The starting design is a 116-residue nanobody that sits against helices and neighbouring loops of its target, the uncharacterized Bacillus subtilis protein YwmC.

Target sequence: AEKTETEAKAPANVAVLLDASGSMAKRIDGVSKFNSAKKEISKFASSLPEGTQVKMSVFGSEGNNKNSGKVQSCEAIRNVYGFQSFNEQSFLNSLNTIGPTGWTPIAKALNEAKSSFDQLDAKGEKVVYLLTDGEETCGGNPIKTAKELQKDNITVNVIGFDYKEGYKGQLNAIAKVGGGEYFPAYTQKDVEKIFTQQSLMLSK

Starting binder sequence: EVQLVESGGGLVQPGRSLTLSCAASGFTTSILFAGWYRQAPGKQRELVAAILRDITLYADSVKGRFTISRDNAKNSIYLQMNSLRPEDTALYYCAARGRGSRRYYWGQGTQVTVSS

The two are predicted to dock like this:
């Protein structure tokens, strides 16, 4: 009998990009979309295989959702949890003071993730989960940016939380050119199911 | 300490069925993830079926033929394999992870050979 460790697949490296734009303050079933997403991301990360490196960035969390706060908000990409093994308390603590505030710089968030993967010395698959309720509002081109990630073998998945454009919208296009999948979600339970299935897929 | 022990493998003809069992012991918390993996000679190990929470996942090659289940009272994980094909021939491993731990535990494997 041969040992299985020498042929085991390296764990994936996972970056989660969470939308903190003002629209994420909207409540569904009594809970803001932002808080629902935070909870489900924590559950997702805690369920990933041993050895998986997890990173979390939040975008649009500064300034305000008016023109006066746009420049600050559109530059706000906060790497709140760098690539490392998941620790739930540390992860939750890093998010405690962040709330949904500003605009939606998706392209910059994707570029920040790409830069973080470029500095990561790891062998497993490189996977992004972009969780957002809207489209780019900061002038970037997130579809082009997702294509650049795909060229670097970084898969871009998108969870559209309460996003109405479906398969014809920008979010679907980002996932498609990023080599990943678009997942529509309308409730926190939908987000839970998507992430549970993704954790199972990453256990392959 | 945690141990996973598989049983139920063997030699069977194509089209027949087998049930694999995995007895888990030593977990101090409930099992969060449970899965069956297989490895054929010269190939990478692949996930066959898994349960996380109340959601199951199956490899495309076994959907409709294999069913994973578990009995939490017995700390046992099962794989029902119907309509077996020669390409199902492999060493089958049980894997599990307890709640609150990120470490996966693995069994030694049980051989399944499907041959005419």
């Amino acid at each position: 009998a041969e040992k299985t460790e020498t042929e085991a697949k390296a764990p994936a490296n996972v970056a989660v990009l969470l939308d903190a734009s003002g629209s994420m303050a909207k409540r569904i079933d009594g809970v803001s979309k932002f808080n629902s997403a935070k909870k489900e991301i924590s559950k997702f990360a805690s369920s990933l295989p041993e050895g998986t490196q997890v990173k979390m960035s939040v975008f649009g969390s500064e300034g305000n959702n008016k023109n006066s706060g746009k420049v600050q908000s559109c530059e706000a990409i906060r790497n709140v949890y760098g690539f490392q093994s998941f620790n739930e308390q540390s992860f939750l603590n890093s998010l405690n003071t962040i709330g949904p505030t500003g605009w939606t710089p998706i392209a910059k968030a994707l570029n920040e993730a790409k830069s973080s993967f470029d500095q990561l010395d790891a062998k497993g698959e490189k996977v992004v989960y972009l969780l957002t309720d809207g489209e780019e509002t900061c002038g970037g081109n997130p579809i082009k940016t997702a294509k650049e990630l795909q060229k670097d073998n970084i898969t871009v998945n998108v969870i559209g939380f309460d996003y109405k454009e479906g398969y014809k919208g920008q979010l679907n296009a980002i996932a498609k050119v990023g080599g990943g999948e678009y997942f529509p979600a309308y409730t926190q339970k939908d987000v839970e199911k998507i992430f549970t299935q993704q954790s199972l897929m990453l256990s392959k | 300490e945690v141990q996973l022990v598989e049983s139920g493998g063997g030699l069977v003809q194509p089209g027949r069925s087998l049930t694999l069992s995995c007895a888990a012991s030593g977990f101090t918390t409930s099992i969060l993830f449970a899965g069956w993996y297989r490895q054929a000679p010269g190939k990478q190990r692949e996930l066959v079926a898994a349960i996380l929470r109340d959601i199951t996942l199956y490899a495309d090659s076994v959907k409709g033929r294999f069913t994973i289940s578990r009995d939490n009272a017995k700390n046992s994980i099962y794989l029902q394999m119907n309509s077996l094909r020669p390409e199902d021939t492999a060493l089958y491993y049980c894997a599990a992870r307890g709640r609150g731990s990120r470490r996966y535990y693995w069994g030694q494997g049980t051989q399944v050979t499907v041959s005419s």

All structures and outcomes here are computed from models of the interface, not measured. Binder residues F33 in CDR1 and L52, I55 and L57 in CDR2 gather around L200 on a target helix. From the binder framework, Y37 hydrogen-bonds to the backbone of target S203, and L47 rests against target K204. In CDR3, R97, R102, R103 and Y104 engage a second patch, spanning target A45 to E50.

Trial 1 makes the replacement A50N in CDR2, and this form is predicted to perform far worse than the starting design. The alanine only grazes target L200, and with asparagine the binder has no reliable placement. A larger, polar side chain may fit poorly beside this hydrophobic patch. The starting sequence remains the working design.

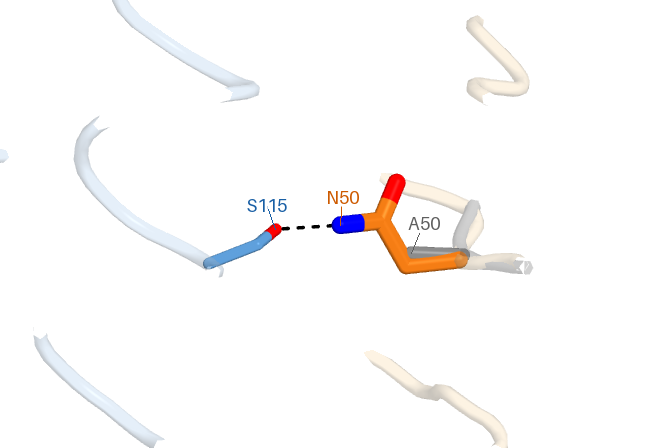
Binder A50N near target S115, with the old binder laid onto the new pose, the old side chain gray, the new one orange and the target residue blue. These views use one predicted model apiece and draw its polar contacts as dashes; a bond that most other predictions lack is treated as absent in the text.

Trial 2 combines L52I and Y104L, and the complex is expected to be far less stable. Binder L52 lies against target T196 and L200, while binder Y104 touches target P49 and hydrogen-bonds to E50 and S203. The variant yields no dependable pose, and the loss cannot be assigned to either replacement alone.

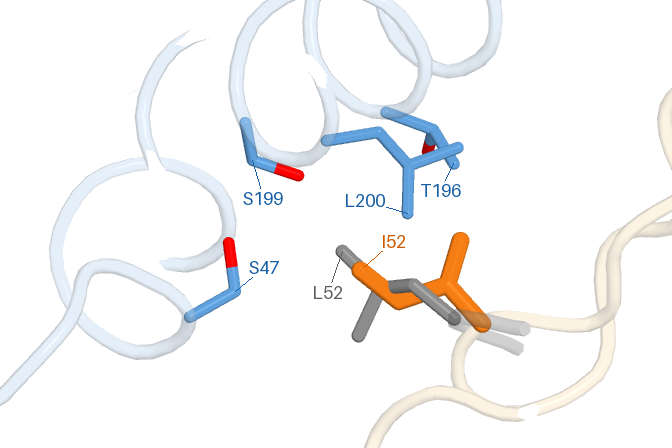
Binder L52I with target S47, T196, S199 and L200.

With R103P in trial 3, the binder is predicted to rank above the working design. Arginine and proline both touch target E50, but the pose shifts: binder L32 reaches target S47, and binder R97 gains contact with target P49 and a hydrogen bond to S203. Proline restricts the backbone and may favor a useful CDR3 shape in this particular sequence. R103P is carried forward.

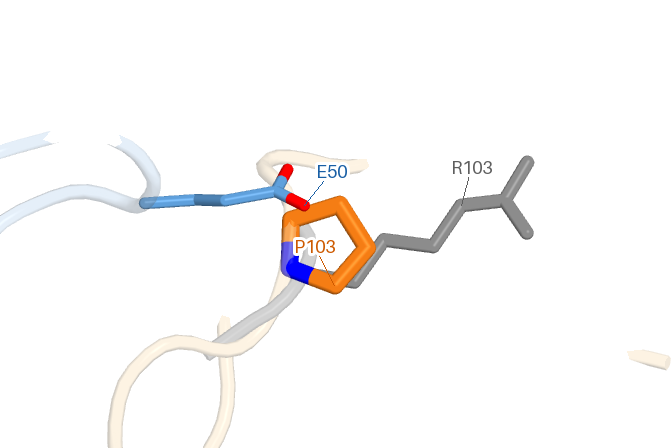
Binder R103P beside target E50.

In trial 4, given F33Y in CDR1, predicted binding rises. Either ring lies against target L200 and S203, and the added hydroxyl makes no evident hydrogen bond to the target. Elsewhere, binder R53 meets target T196, and the backbones of binder G100 and S101 bond to target S46, while binder Y37 and S101 lose bonds to target S203 and F86, respectively. The benefit may therefore be indirect. F33Y is kept.

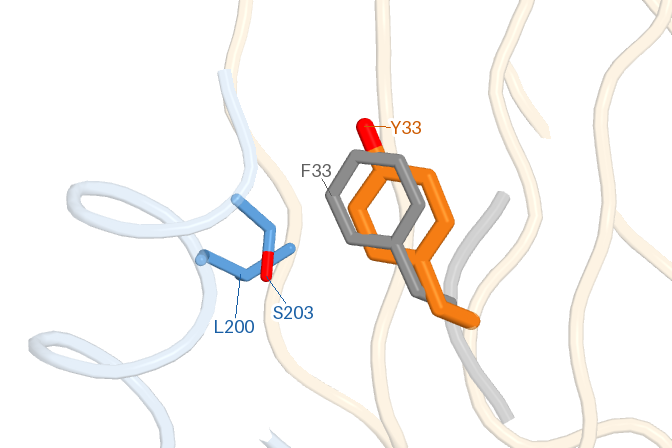
Binder F33Y with target L200 and S203.

The R97I variant of trial 5 is modelled as a far worse binder than the working design. In CDR3, R97 hydrogen-bonds to the target backbone at S47 and L48, touches P49 and bonds to S203, linking the two target patches. Isoleucine has neither the reach nor the side-chain donors to do this, which may explain why no credible pose emerges.

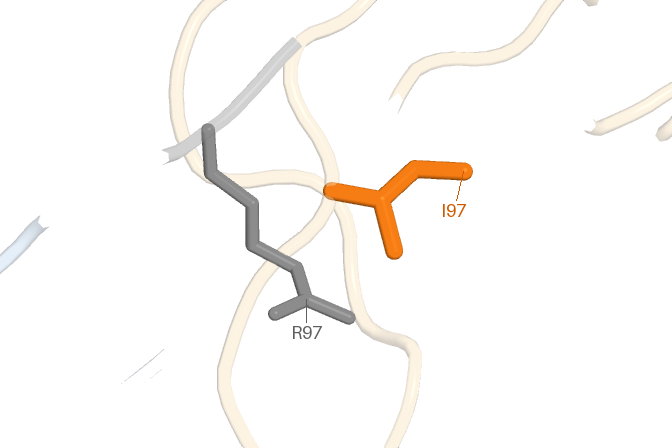
Binder R97I, with the old binder laid onto the new pose.

In trial 6, the Y104W form is predicted to perform far worse than the working design. The tyrosine touches target P49 and by now bonds to the backbone of S203. Tryptophan bonds instead to the backbone of target L48 and lies against P49 and E50. The pose shifts, adding framework hydrogen bonds but separating binder Y33, R53 and R97 from target L200, T196 and P49, respectively. The larger ring seems to disturb central contacts.

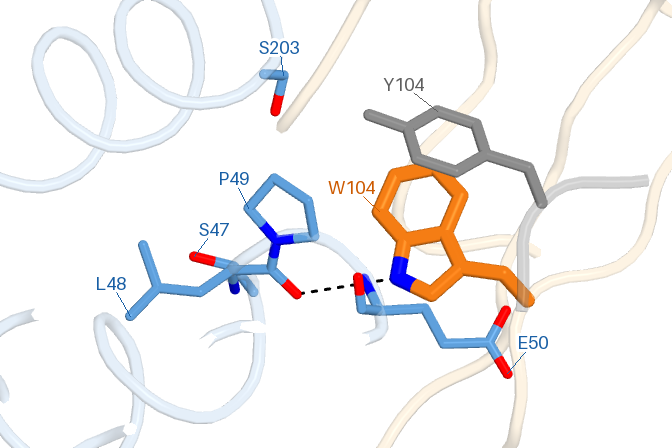
Binder Y104W with target S47, L48, P49, E50 and S203.

When the binder acquires L32N in trial 7, the complex is expected to be more stable. This CDR1 position trades a simple contact with target S47 for a hydrogen bond, although the backbone bond between binder S101 and target S46 is lost. An amide plausibly suits the polar serine better than leucine does. L32N joins the working design.

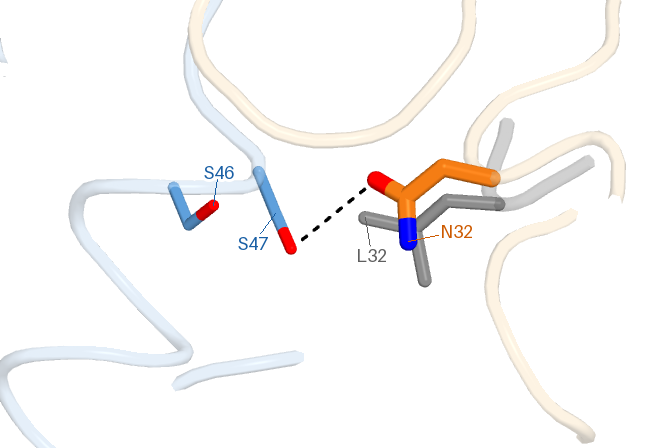
Binder L32N with target S46 and S47.

With L57M in trial 8, the binder is predicted to rank alongside the working design. Methionine covers the same target residues as leucine, L200, M201 and K204, suggesting that either hydrophobic chain serves at this CDR2 position. Gains elsewhere include a salt bridge from binder R45 to target E5, but binder N32 loses its bond to target S47. Leucine stays.

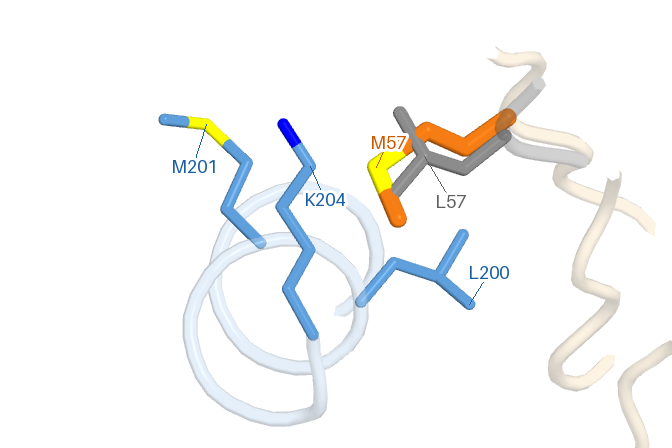
Binder L57M with target L200, M201 and K204.

Trial 9 restores arginine through P103R, and predicted binding stays about level. Both residues touch target E50. The pose shifts, bringing the framework against target K3 and T6 while hydrogen bonds to target S46, S47 and L48 are lost. The earlier advantage of proline thus appears to depend on the surrounding sequence. The working design keeps P103.

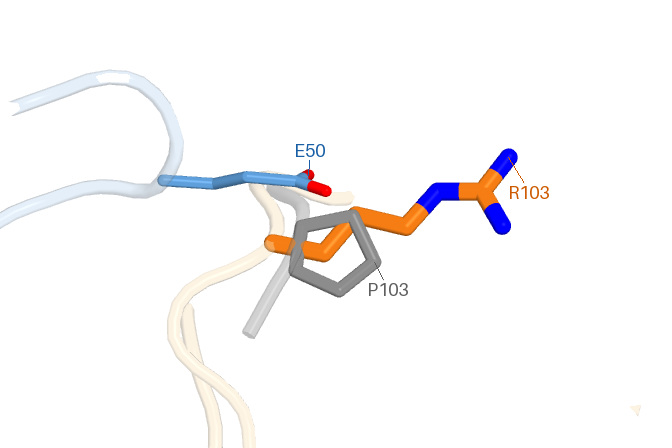
Binder P103R beside target E50.

The R99Y variant of trial 10 is computed to be a worse binder than the working design. In CDR3, R99 touches and hydrogen-bonds to target S46 and forms a salt bridge with target E88. Tyrosine leans on target S46 and S47 but makes neither polar interaction, and binder R45 comes close to the like-charged target K3. Losing the charge pair probably contributes to the decline.

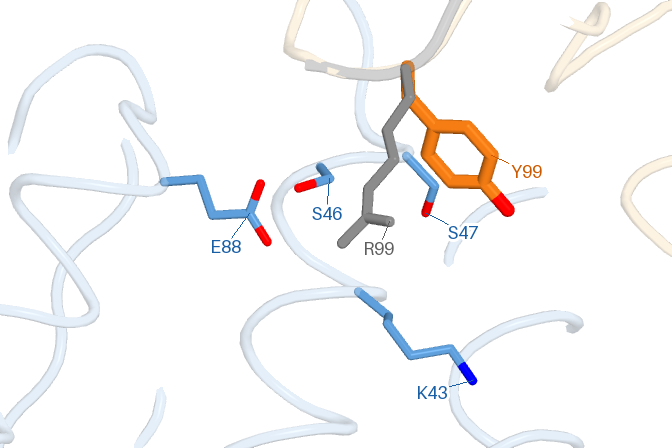
Binder R99Y with target K43, S46, S47 and E88.

In trial 11, the I55Q form is predicted to perform on a par with the working design. Glutamine keeps the contacts with target T196 and Q197, gives up L200 and adds a hydrogen bond to Q197. A polar gain may offset a hydrophobic loss at this edge of the patch. The replacement is not adopted.

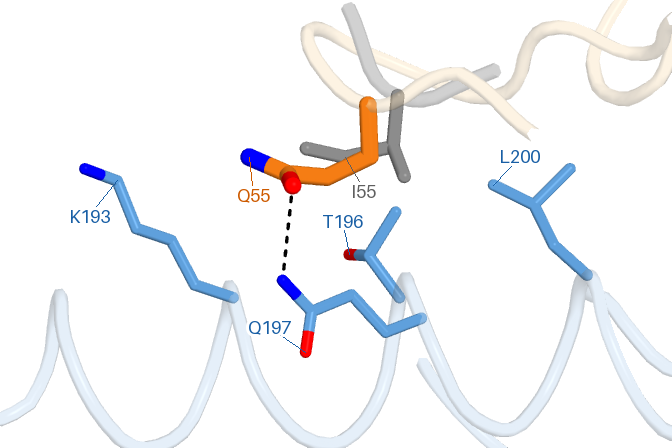
Binder I55Q with target K193, T196, Q197 and L200.

Trial 12 introduces G100H in CDR3, and the complex is expected to be far less stable. The glycine forms a backbone-to-backbone hydrogen bond with target S46, whereas the histidine variant cannot be placed with confidence. Such a close approach may depend on glycine's small size or its conformational freedom.

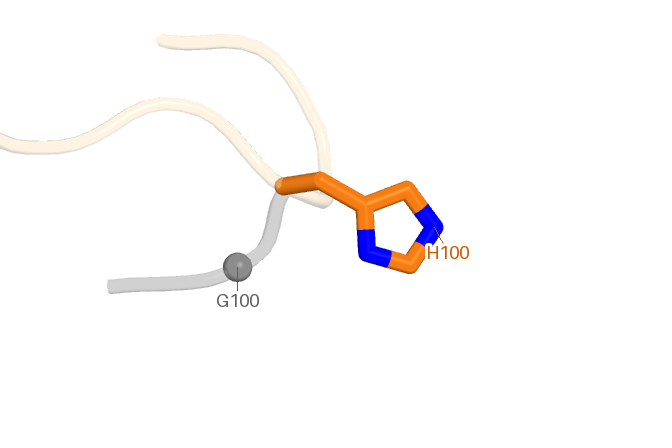
Binder G100H, with the old binder laid onto the new pose.

With Y33I in trial 13, the binder is predicted to rank far below the working design. The tyrosine lies against target L200 and S203, and isoleucine leaves the binding mode uncertain. Hydrophobic character alone seems insufficient, perhaps because a short, branched chain cannot supply the broad face of a ring.

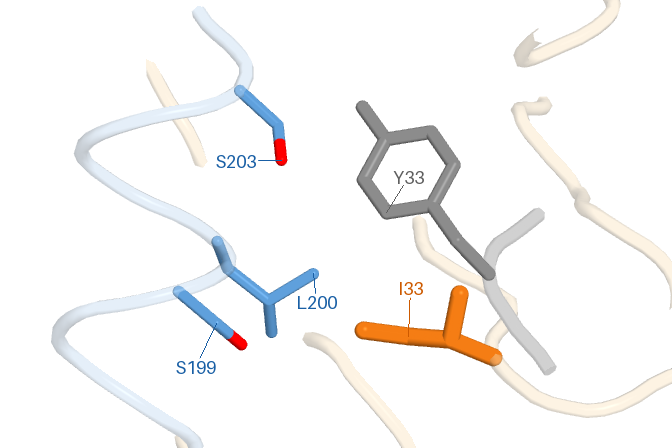
Binder Y33I with target S199, L200 and S203.

In trial 14, given Y33T, predicted binding drops sharply. A small, polar side chain replaces the ring that meets target L200 and S203, and again no reliable pose results. Since phenylalanine and tyrosine both support the interface, the position appears to need an aromatic residue.

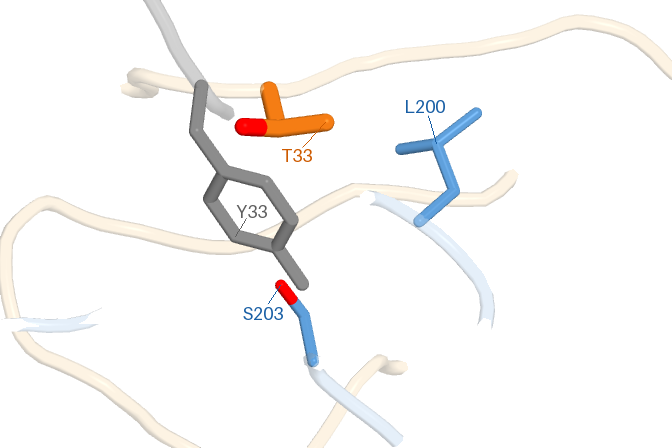
Binder Y33T with target L200 and S203.

Trial 15 pairs N32E with I51W, and the variant is modelled as a far worse binder than the working design. Beforehand, binder N32 hydrogen-bonds to target S47 and binder I51 only brushes target L200; afterwards the arrangement is unresolved. The new charge in CDR1, the added bulk in CDR2 or both could be responsible.

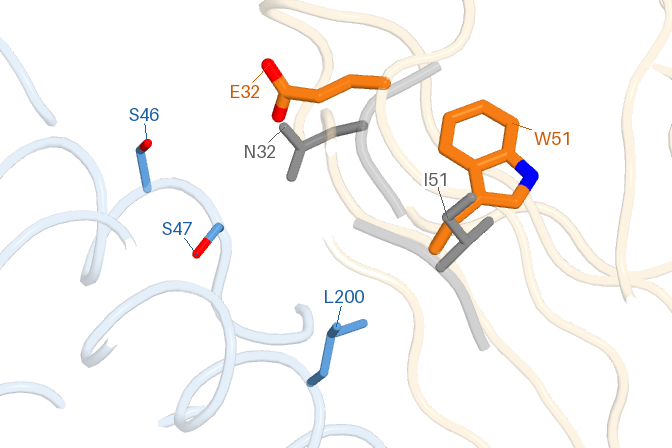
Binder N32E and I51W with target S46, S47 and L200.

In trial 16, the R97N form is predicted to perform far worse than the working design. Asparagine holds no steady contact where arginine reaches target S47, L48, P49 and S203. The pose shifts, and the framework meets target T4 while binder Y33 and L47 part from target S203 and K204, respectively. Taken with R97I, this suggests that the position needs length as well as hydrogen-bond donors.

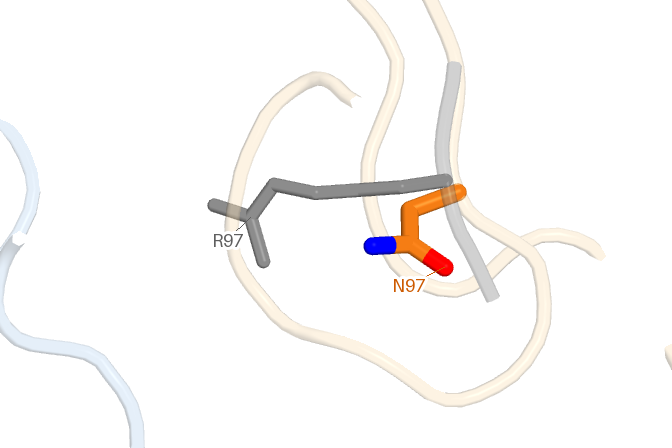
Binder R97N, with the old binder laid onto the new pose.

When the binder acquires Y33F and Y104D in trial 17, the complex is expected to be more stable. Binder F33 keeps the ring contacts with target L200 and S203. Binder D104 gives up the tyrosine's contacts with target P49 and S203 and settles against target E50, hydrogen-bonding both through its own backbone and to that of E50, despite their like charges. Binder R53 and R97 gain contact with target E192 and L48, respectively, while binder N32, R97 and R99 lose hydrogen bonding. Neither replacement is tested alone in this background, so the gain belongs to the pair, and both are kept.

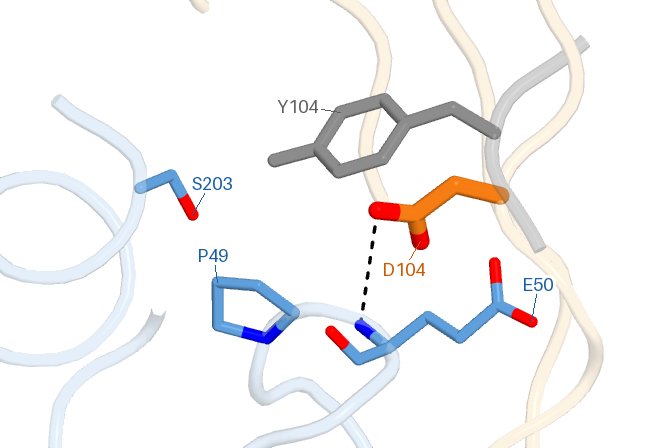
Binder Y104D with target P49, E50 and S203.

With I51F in trial 18, the binder is predicted to rank far below the working design. The isoleucine makes only marginal contact with target L200, so contacts do not explain why the variant lacks a trustworthy pose. A large ring here, also present in trial 15, may disturb the nanobody's own packing beneath CDR2.

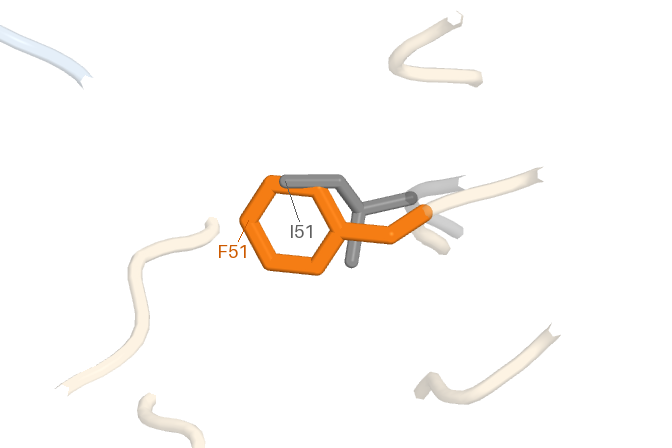
Binder I51F, with the old binder laid onto the new pose.

In trial 19, given G100E and D104I, predicted binding drops steeply. Binder G100 and D104 hydrogen-bond to target S46 and E50, respectively, and no convincing complex is found once both are replaced. The result agrees with the sensitivity of G100 in trial 12, but the two effects cannot be separated.

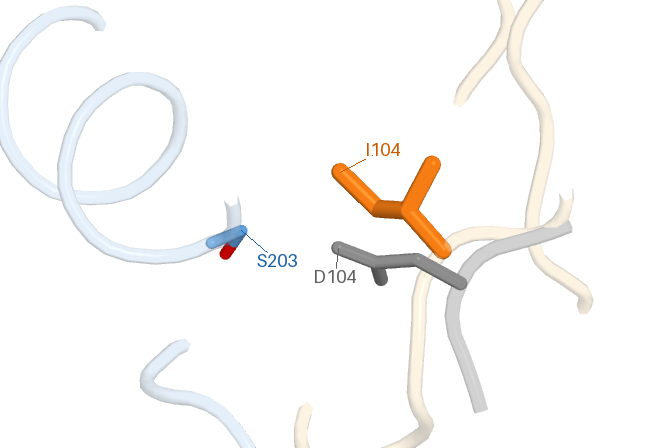
Binder D104I near target S203, with the old binder laid onto the new pose.

The best design overall is that of trial 17, which has a confidently modelled interface and is predicted to bind far better than the start. It carries L32N, R103P and Y104D, with position 33 back at phenylalanine.

Final binder sequence: EVQLVESGGGLVQPGRSLTLSCAASGFTTSINFAGWYRQAPGKQRELVAAILRDITLYADSVKGRFTISRDNAKNSIYLQMNSLRPEDTALYYCAARGRGSRPDYWGQGTQVTVSS

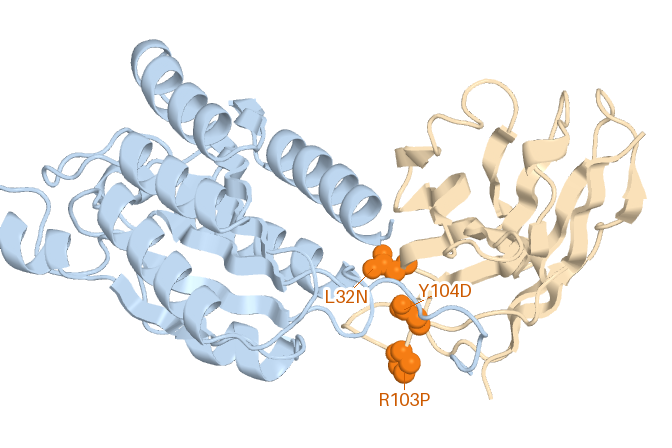
The whole final complex, with the target pale blue, the binder pale orange and the side chains that differ from the start as orange spheres.

The predictions favor a binder that covers target L200 with hydrophobic side chains and meets the stretch from target S46 to E50 with hydrogen bonds, many involving backbone. On the binder, the first task calls for phenylalanine or tyrosine at 33, supported by L52, leucine or methionine at 57, and I55, where glutamine is also tolerated. The second rests on arginine at 97, which bridges to target S203, and on glycine at 100, which joins S101 in bonding to the backbone of target S46. Asparagine at 32 and arginine at 99 are preferred where tested singly, although the hydrogen bonds they make to target S47 and S46 are absent from the final model. Proline at 103 helps in one background and is neutral in another, and aspartate at 104 is favored in combination with F33.

The predictions disfavor isoleucine or threonine at binder position 33, shorter side chains at 97, tyrosine at 99, tryptophan at 104 and added bulk at 50, 51 or 100. New framework contacts with the target's N-terminal residues recur in level and poorer variants, so they appear to be no substitute for holding both central patches.